# Redesigning a helical minibinder against an SLT-domain transglycosylase

The surface covered by this binder was a largely helical face of a transglycosylase SLT domain-containing protein from Pseudomonadota. Aromatic side chains and an exposed glycine formed its middle, with arginines, polar residues and a histidine-bearing loop around them. All structures and binding outcomes below came from computation, and none was measured.

Target sequence: MRPAYAQDCWTQAARTYGVDAKLLYVIASRESGLNATAVSRNKDGSFDIGIMQINSRWLPFLRRYGIDKQRLFDRCTNESVGAWILAGNITQYGANWRAVGGYNAHTLEKQRIYARKIYDSYYAERSPIPMKRAKKSSARSRVSKNSL

Starting binder, 69 residues: MTPKEFKKLLKKRSPLFEAAKKEIEGLSLEEVAELMEKYEEILSKINPDFARYFVVILFNIYLDEQEEQ

In silico complex, binder last:
């Protein structure tokens, strides 16, 4: 039960879309607690589905690829869709923490709040004593979307 | 398409984003999904990677409109 950014679906999704596998795992942990069957209802009547909490409003588009609501409960499918969304945000906003914030929110203020939560989770394993090189490394790990 | 044309298209995406904002204005979810399919089909003949990421941008523009005042 220790599959954090292992060789399986996380690594495959990350490689496919040029994003950081650890970042995908951290987003999934915060979104659903890594629960592939999670469903959350939103104020507008839509709902968020699966391990990366894919919004149901994606379904009209996703159905062209054979991805309906049931398929989004499949962990690997869900992780791939989430990676695709993150990569699109990076294309839109650049390889920075705003792109991460855009995964969950659509105003700058809310995006900053979300991104800070992901940032803190991403670095939760770090020593209380700051490590200068680690700071630089984490800032660069999201920059693998150069295929555009 | 030539590599030069491809690089030029990538650098010019800003006007494409502005045009997309205007095109999405007032559309329903179903209409946005159809627009996303149209853009993906057209753009993938030029650059499949850009096409698949551009449709995310289209959807984000739609979501931004739904959250605005």
């Amino acid at each position: 039960m220790r599959p954090a950014y292992a060789q399986d679906c996380w690594t495959q999704a990350a490689r496919t879309y040029g994003v950081d596998a650890k970042l995908l795992y951290v987003i999934a942990s915060r979104e659903s607690g890594l629960n592939a069957t999670a469903v959350s209802r939103n104020k507008d009547g839509s709902f968020d589905i699966g391990i990366m909490q894919i919004n149901s409003r994606w379904l009209p588009f996703l159905r062209r690829y054979g991805i309906d609501k049931q398929r989004l409960f499949d962990r690997c499918t869900n992780e791939s869709v989430g990676a695709w969304i993150l990569a699109g945000n990076i294309t839109q906003y650049g390889a920075n923490w705003r792109a991460v914030g855009g995964y969950n929110a659509h105003t700058l203020e809310k995006q900053r709040i979300y991104a800070r939560k992901i940032y803190d989770s991403y670095y939760a394993e770090r020593s209380p004593i700051p490590m200068k090189r680690a700071k630089k490394s984490s800032a660069r790990s999201r920059v693998s979307k150069n295929s555009l | 398409m030539t590599p030069k044309e491809f690089k030029k298209l990538l650098k010019k995406r800003s006007p494409l984003f502005e045009a997309a904002k205007k095109e999405i204005e007032g559309l329903s979810l179903e209409e946005v999904a159809e627009l996303m399919e149209k853009y993906e089909e057209i753009l993938s003949k030029i650059n499949p990677d850009f096409a698949r990421y551009f449709v995310v941008i289209l959807f984000n523009i739609y979501l931004d409109e739904q959250e605005e005042q």

In the starting model, binder helix 2 lay against the target's Pro60, Phe61 and Arg64. Helix 3 crossed the target's Trp58, Trp84 and Gly88, and reached its His106. Each variant carried substitutions in the binder and was compared with the incumbent, the best design up to that point.

## 1. Pro3→Val, Val32→Phe and Leu63→Glu

Pro3 in helix 1 and Val32 in helix 2 had no consistent target partners, while Leu63 in helix 3 rested against the target's His106. The variant was predicted to bind better and became the incumbent.

Val3 now touched the target's Ile90, Phe32 met its Phe61, and Glu63 formed a salt bridge with its Arg57. Binder Leu29 and Phe59 also gained contact with Phe61, although some packing was lost elsewhere. Added nonpolar contact and charge pairing were both plausible contributors, but their effects could not be separated.

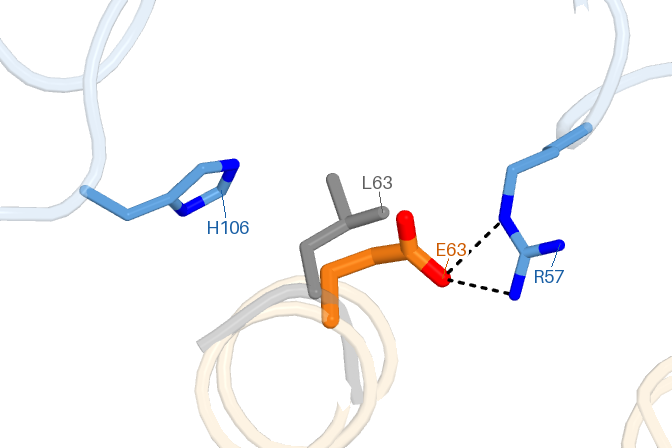
Leu63→Glu is shown with the old side chain in gray, the new one in orange, and target Arg57 and His106 in blue. Dashes in these pictures mark polar contacts in a single prediction; the discussion ignores those that don't recur across predictions.

## 2. Val3→Phe

Val3 lay against the target's Ile90. Replacing it with phenylalanine was computed to be strongly unfavorable, and the incumbent stayed.

No reliable binding pose emerged. The ring may have been too bulky for a site that accommodated the smaller proline and valine.

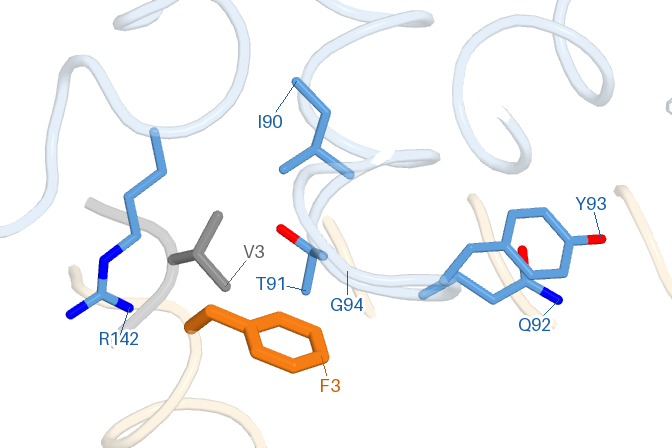
Val3→Phe is shown near target Ile90, Thr91, Gln92 and Tyr93.

## 3. Glu63→Asp and Glu67→Tyr

In helix 3, Glu63 paired with the target's Arg57, and Glu67 touched its His106. Together the substitutions were predicted to be neutral, so neither was kept.

Asp63 preserved the salt bridge and added a hydrogen bond to His106. Tyr67 stayed against that histidine and hydrogen-bonded to the target's Asp44. A shorter acid could evidently still reach Arg57, but the extra hydrogen bonds brought no net gain.

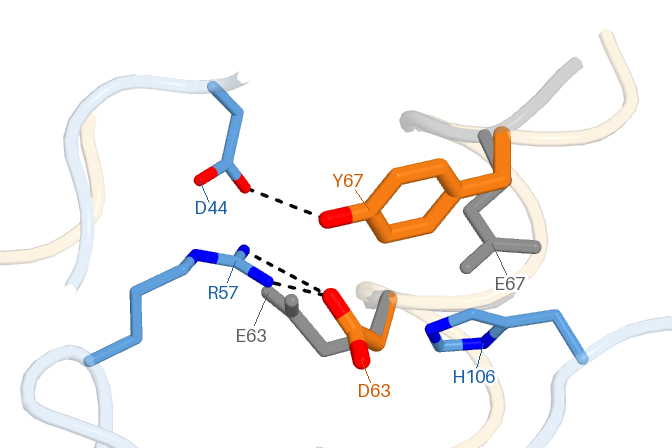
Glu63→Asp and Glu67→Tyr are shown with target Asp44, Arg57 and His106.

## 4. Phe6→Thr and Ile57→Ser

Phe6 in helix 1 and Ile57 in helix 3 both contacted the target's Thr91, and Ile57 also met its Gln92. This variant underperformed in silico and was set aside.

Thr6 still reached Thr91, but Ser57 only grazed Gln92. Binder Val3, Leu29 and Phe32 lost contacts, while Glu40 and Arg52 gained some. Exchanging large hydrophobic side chains for small polar ones probably loosened the fit, though neither substitution was tested alone.

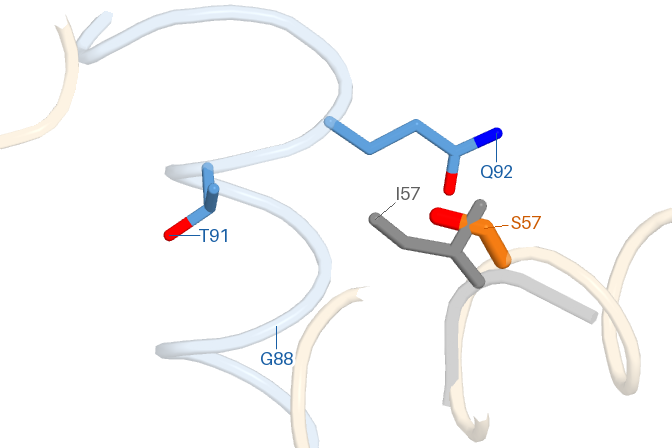
Ile57→Ser is shown with target Gly88, Thr91 and Gln92.

## 5. Tyr53→Met and Glu67→Arg

Tyr53 in helix 3 spanned the target's Tyr17, Trp84, Ala87, Gly88 and Thr91, and hydrogen-bonded to the Tyr17 backbone. Glu67 sat against the target's His106. The variant was predicted to bind far worse and was discarded.

The model could not place the binder with confidence. Flexible methionine may have filled the site poorly, or Arg67 may have been repelled by the target's Lys110 in that region.

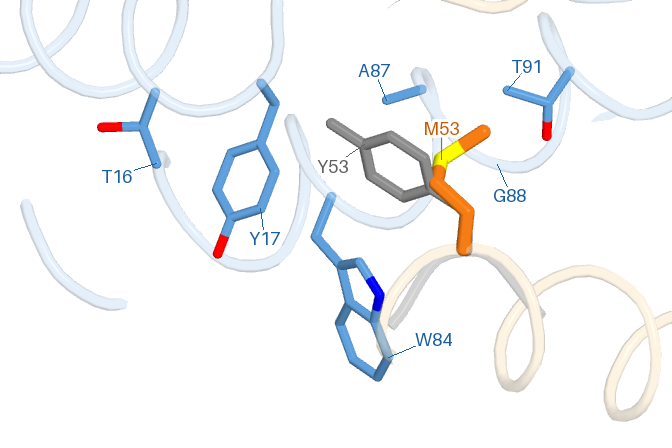
Tyr53→Met is overlaid on the incumbent's pose, with target Tyr17, Trp84, Ala87, Gly88 and Thr91.

## 6. Phe59→Leu

Phe59 in helix 3 nestled against the target's Arg57, Trp58 and Phe61. Leucine was predicted to be severely deleterious and was not adopted.

The complex no longer had a dependable pose. Because leucine is also hydrophobic, this single substitution suggested that the site needed the size or flat aromatic face of a ring.

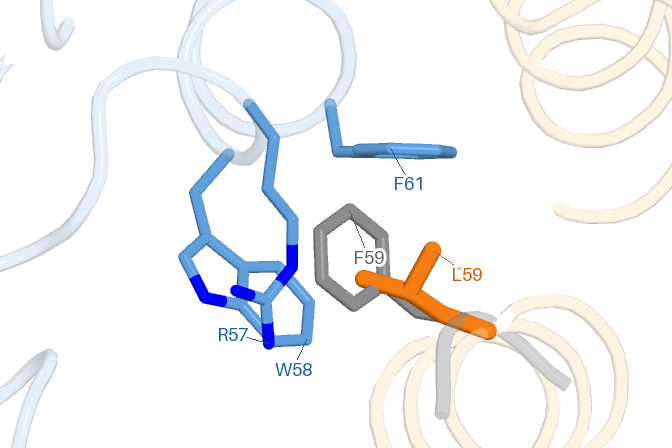
Phe59→Leu is shown with target Arg57, Trp58 and Phe61.

## 7. Glu67→Phe

Glu67, near the end of helix 3, leaned on the target's His106. The phenylalanine variant performed about equally in silico, leaving the incumbent in place.

Phe67 kept the histidine contact. As in variant 3, an aromatic residue was tolerated here without benefit, perhaps because this position lay at the rim of the interface.

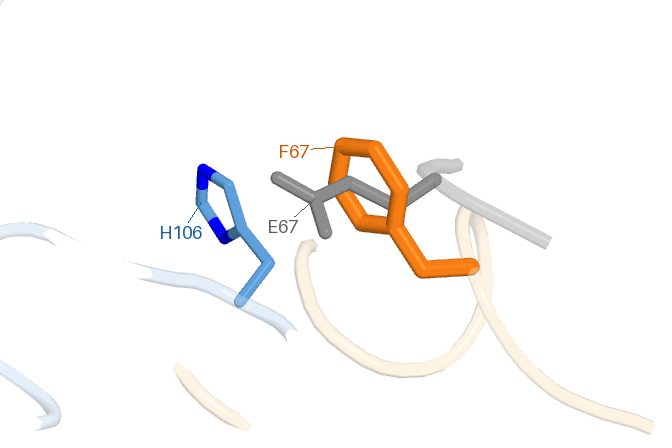
Glu67→Phe is shown beside target His106.

## 8. Glu37→Asn, Glu40→Asp and Val56→Met

In helix 2, Glu37 touched the target's Arg64, while Glu40 formed a salt bridge with that arginine and a hydrogen bond with Tyr65. Val56 in helix 3 fitted among the target's Trp58, Trp84, Ile85 and Gly88. The combination was computed to be neutral and was not carried forward.

The binder shifted. Asn37 hydrogen-bonded to the backbone of target Phe61, and Asp40 kept the Tyr65 bond, but binder Glu41 took over the Arg64 salt bridge. Met56 lost Trp58. Binder Val3, Phe6 and Leu29 also lost contacts, while Lys7 and Arg52 gained new ones. Gains and losses apparently balanced.

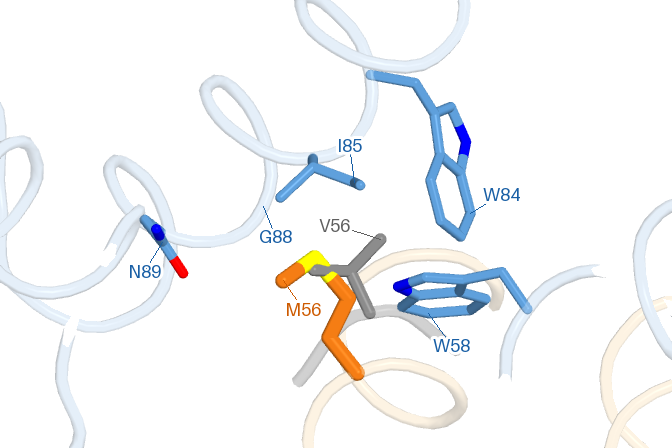
Val56→Met is shown with target Trp58, Trp84, Ile85 and Gly88.

## 9. Leu29→Arg and Tyr53→Phe

Leu29 in helix 2 covered the target's Arg57, Pro60 and Phe61. Tyr53 lay by the target's Trp84 and Gly88 and bonded to its Tyr17 backbone. The variant underperformed badly in silico and was dropped.

No convincing pose was found. Arg29 would have put a positive charge beside target Arg57 in place of nonpolar packing, a plausible cause. Phe53 lacked the tyrosine hydroxyl, but the paired change left the importance of that group unresolved.

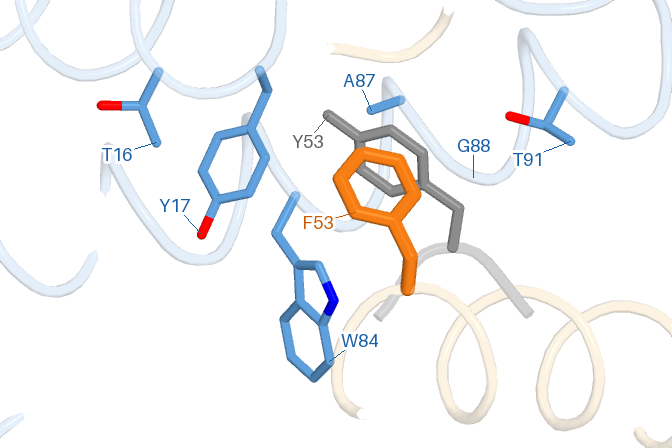
Tyr53→Phe is shown with target Tyr17, Trp84, Ala87, Gly88 and Thr91.

## 10. Phe32→Tyr

Phe32 in helix 2 rested on the target's Phe61. With tyrosine there, the binder was predicted to bind much worse, so phenylalanine remained.

The placement of the binder became uncertain. The only addition was a hydroxyl, which may have been crowded or buried without a hydrogen-bonding partner.

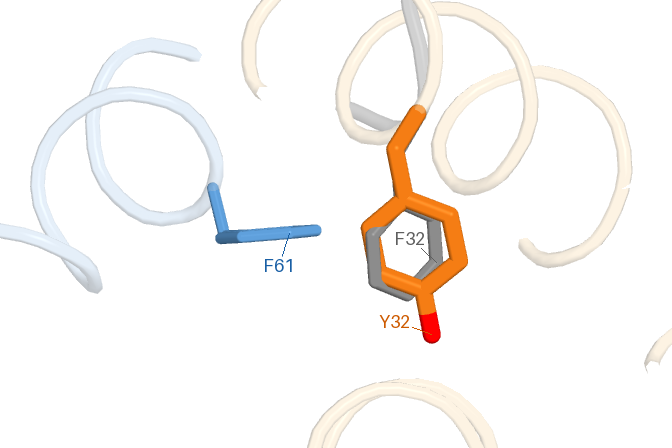
Phe32→Tyr is shown beside target Phe61.

## 11. Lys7→Arg and Glu63→Leu

Lys7 in helix 1 only brushed the target's Thr91, whereas Glu63 formed the salt bridge to its Arg57. The pair was computed to be highly unfavorable and was rejected.

There was no trustworthy pose to inspect. Losing the salt bridge was a possible cause, consistent with the tolerance of aspartate in variant 3. However, the starting design had docked with Leu63, so Arg7 or the changed surroundings may also have mattered.

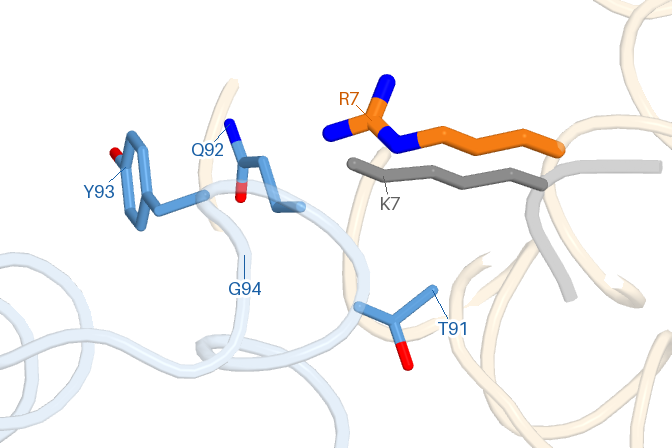
Lys7→Arg is shown near target Thr91, Gln92, Tyr93 and Gly94.

## 12. Asp64→Glu

Asp64 in helix 3 made only glancing contact with the target's Tyr93 and His106. Glutamate was predicted to be beneficial, and this variant became the incumbent.

Glu64 settled against His106, and binder Glu67 gained a hydrogen bond to that histidine's backbone. The extra methylene probably supplied useful reach without altering the charge. Glutamate also favors helices more than aspartate does.

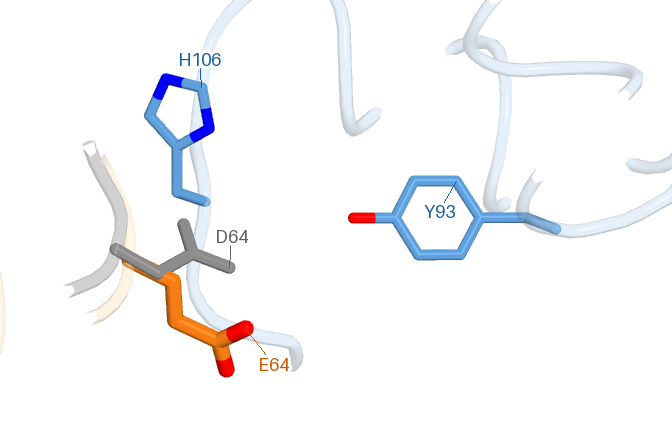
Asp64→Glu is shown with target Tyr93 and His106.

## 13. Leu29→Ile and Ala33→Leu

Leu29 and Ala33, a turn apart in helix 2, both contacted the target's Pro60 and Phe61, and Leu29 also reached its Arg57. The variant was predicted to bind far worse and was not retained.

It yielded no credible pose. Both positions remained hydrophobic, which pointed to shape: Leu33 may have needed more room than was available, or β-branched Ile29 may have fitted poorly.

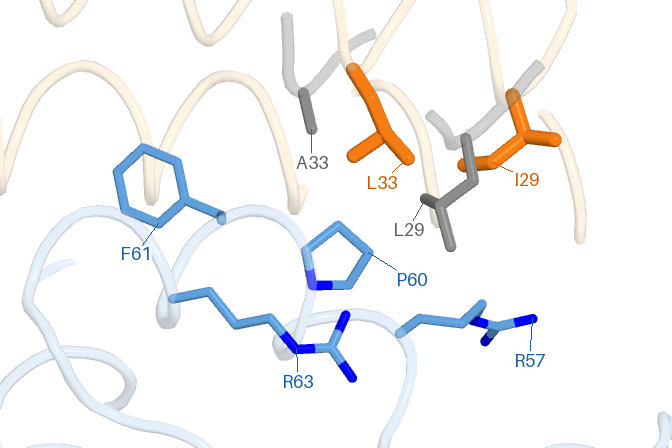
Leu29→Ile and Ala33→Leu are shown with target Arg57, Pro60, Phe61 and Arg63.

## 14. Tyr53→Ile and Glu65→Met

In the incumbent, Tyr53 contacted the target's Tyr17, Trp84, Ala87 and Thr91. Glu65, also in helix 3, had no persistent target partner. This variant outperformed the incumbent in silico and replaced it.

Ile53 sat on the target's Ala87, Gly88 and Thr91, while Met65 remained away from the target. Binder Val56 gained contact with target Ile85, and Ile57 with Thr91. Binder Val55 lost target Phe61, and Glu67 lost its backbone hydrogen bond. Compact isoleucine may have seated the helix more closely, although an indirect effect of Met65 could not be excluded. Tyrosine was thus dispensable, so its loss alone did not explain variants 5 and 9.

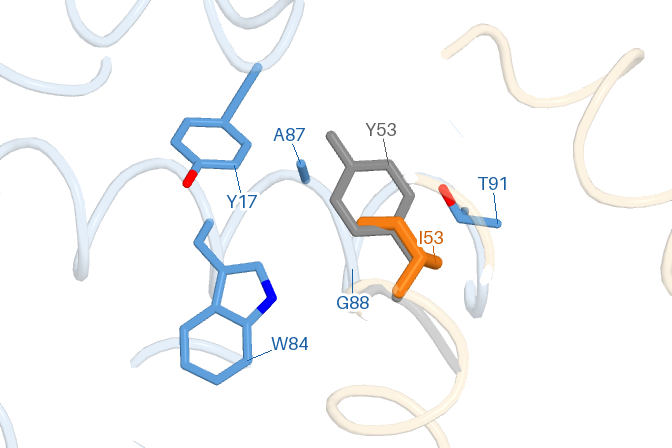
Tyr53→Ile is shown with target Tyr17, Trp84, Ala87, Gly88 and Thr91.

## 15. Tyr62→Asp

Tyr62 in helix 3 lay just within reach of the target's Arg57. Aspartate was predicted to be strongly deleterious and was not kept.

The model gave no secure pose, despite the possible charge pairing. So slight a contact did not explain the result; the tyrosine may instead have supported the binder's own fold.

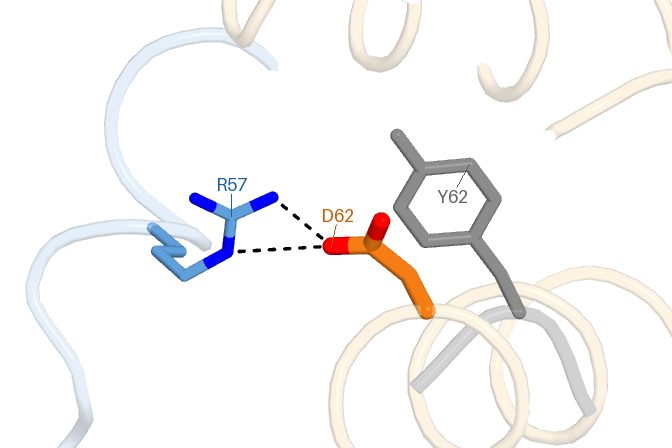
Tyr62→Asp is shown near target Arg57.

## 16. Arg52→Gln and Phe59→Tyr

Arg52 in helix 3 lay against the target's Trp84 and hydrogen-bonded to it through the binder backbone. Phe59 contacted the target's Arg57, Trp58 and Phe61. The variant was computed to be unfavorable, and the incumbent stood.

Gln52 retained the hydrogen bond but lost the packing, while Tyr59 kept the same partners as phenylalanine. Reduced cover of Trp84 could have accounted for the decline, as could a poorly accommodated hydroxyl on Tyr59.

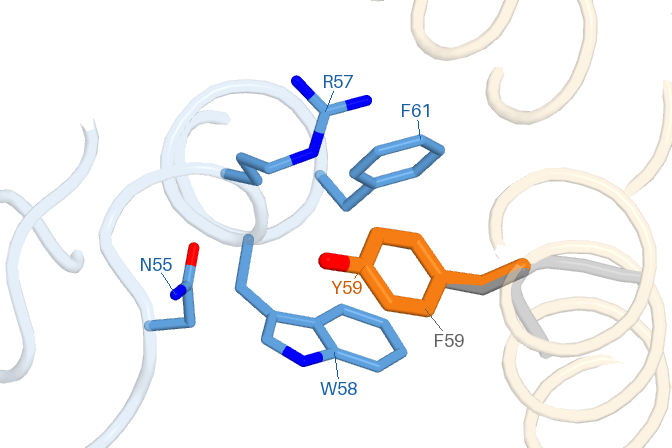
Phe59→Tyr is shown with target Asn55, Arg57, Trp58 and Phe61.

## The resulting design

Variant 14 was the best overall. It carried Pro3→Val, Val32→Phe, Tyr53→Ile, Leu63→Glu, Asp64→Glu and Glu65→Met. Its interface was modelled with confidence, and it was predicted to bind far better than the starting design.

Final sequence: MTVKEFKKLLKKRSPLFEAAKKEIEGLSLEEFAELMEKYEEILSKINPDFARIFVVILFNIYEEMQEEQ

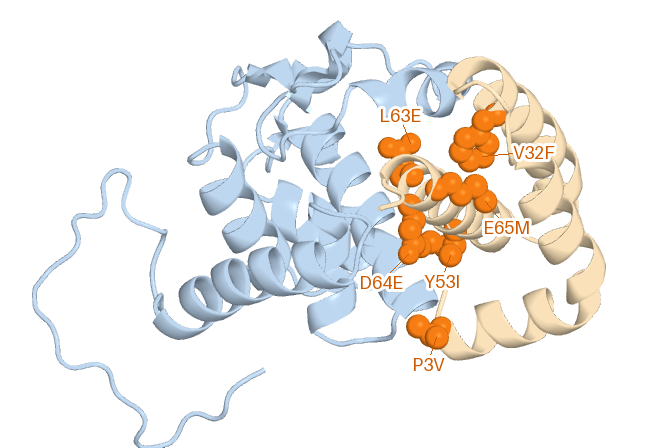
The whole complex is shown with the target in pale blue, the binder in pale orange, and side chains that differ from the start as orange spheres.

## What the predictions favored

At the center, the predictions favored closely fitted nonpolar side chains. Binder Phe59 and Phe32 met the target's Phe61, supported by Leu29, Ala33 and Met36. Binder Val56 and Ile53 covered the target's Gly88, with Val3, Phe6 and Ile57 around its Thr91. Binder Arg52 lay on target Trp84, and Asn60 hydrogen-bonded to target Asn89 and Gln92.

At the rim, the favored design presented acids. Binder Glu63 paired with target Arg57, Glu30 and Glu37 with Arg63, and Glu40 with Arg64. Position 64 did better with glutamate than aspartate beside target His106. Binder Glu67 paired with target Lys110, though that position had also tolerated aromatic rings.

The clearest changes to avoid were phenylalanine at binder position 3, tyrosine at 32, leucine at 59 and aspartate at 62. Combined substitutions also argued, less directly, against small polar residues at 6 and 57, extra bulk at 33, positive charge at 29 or 67, and removal of the acid at 63.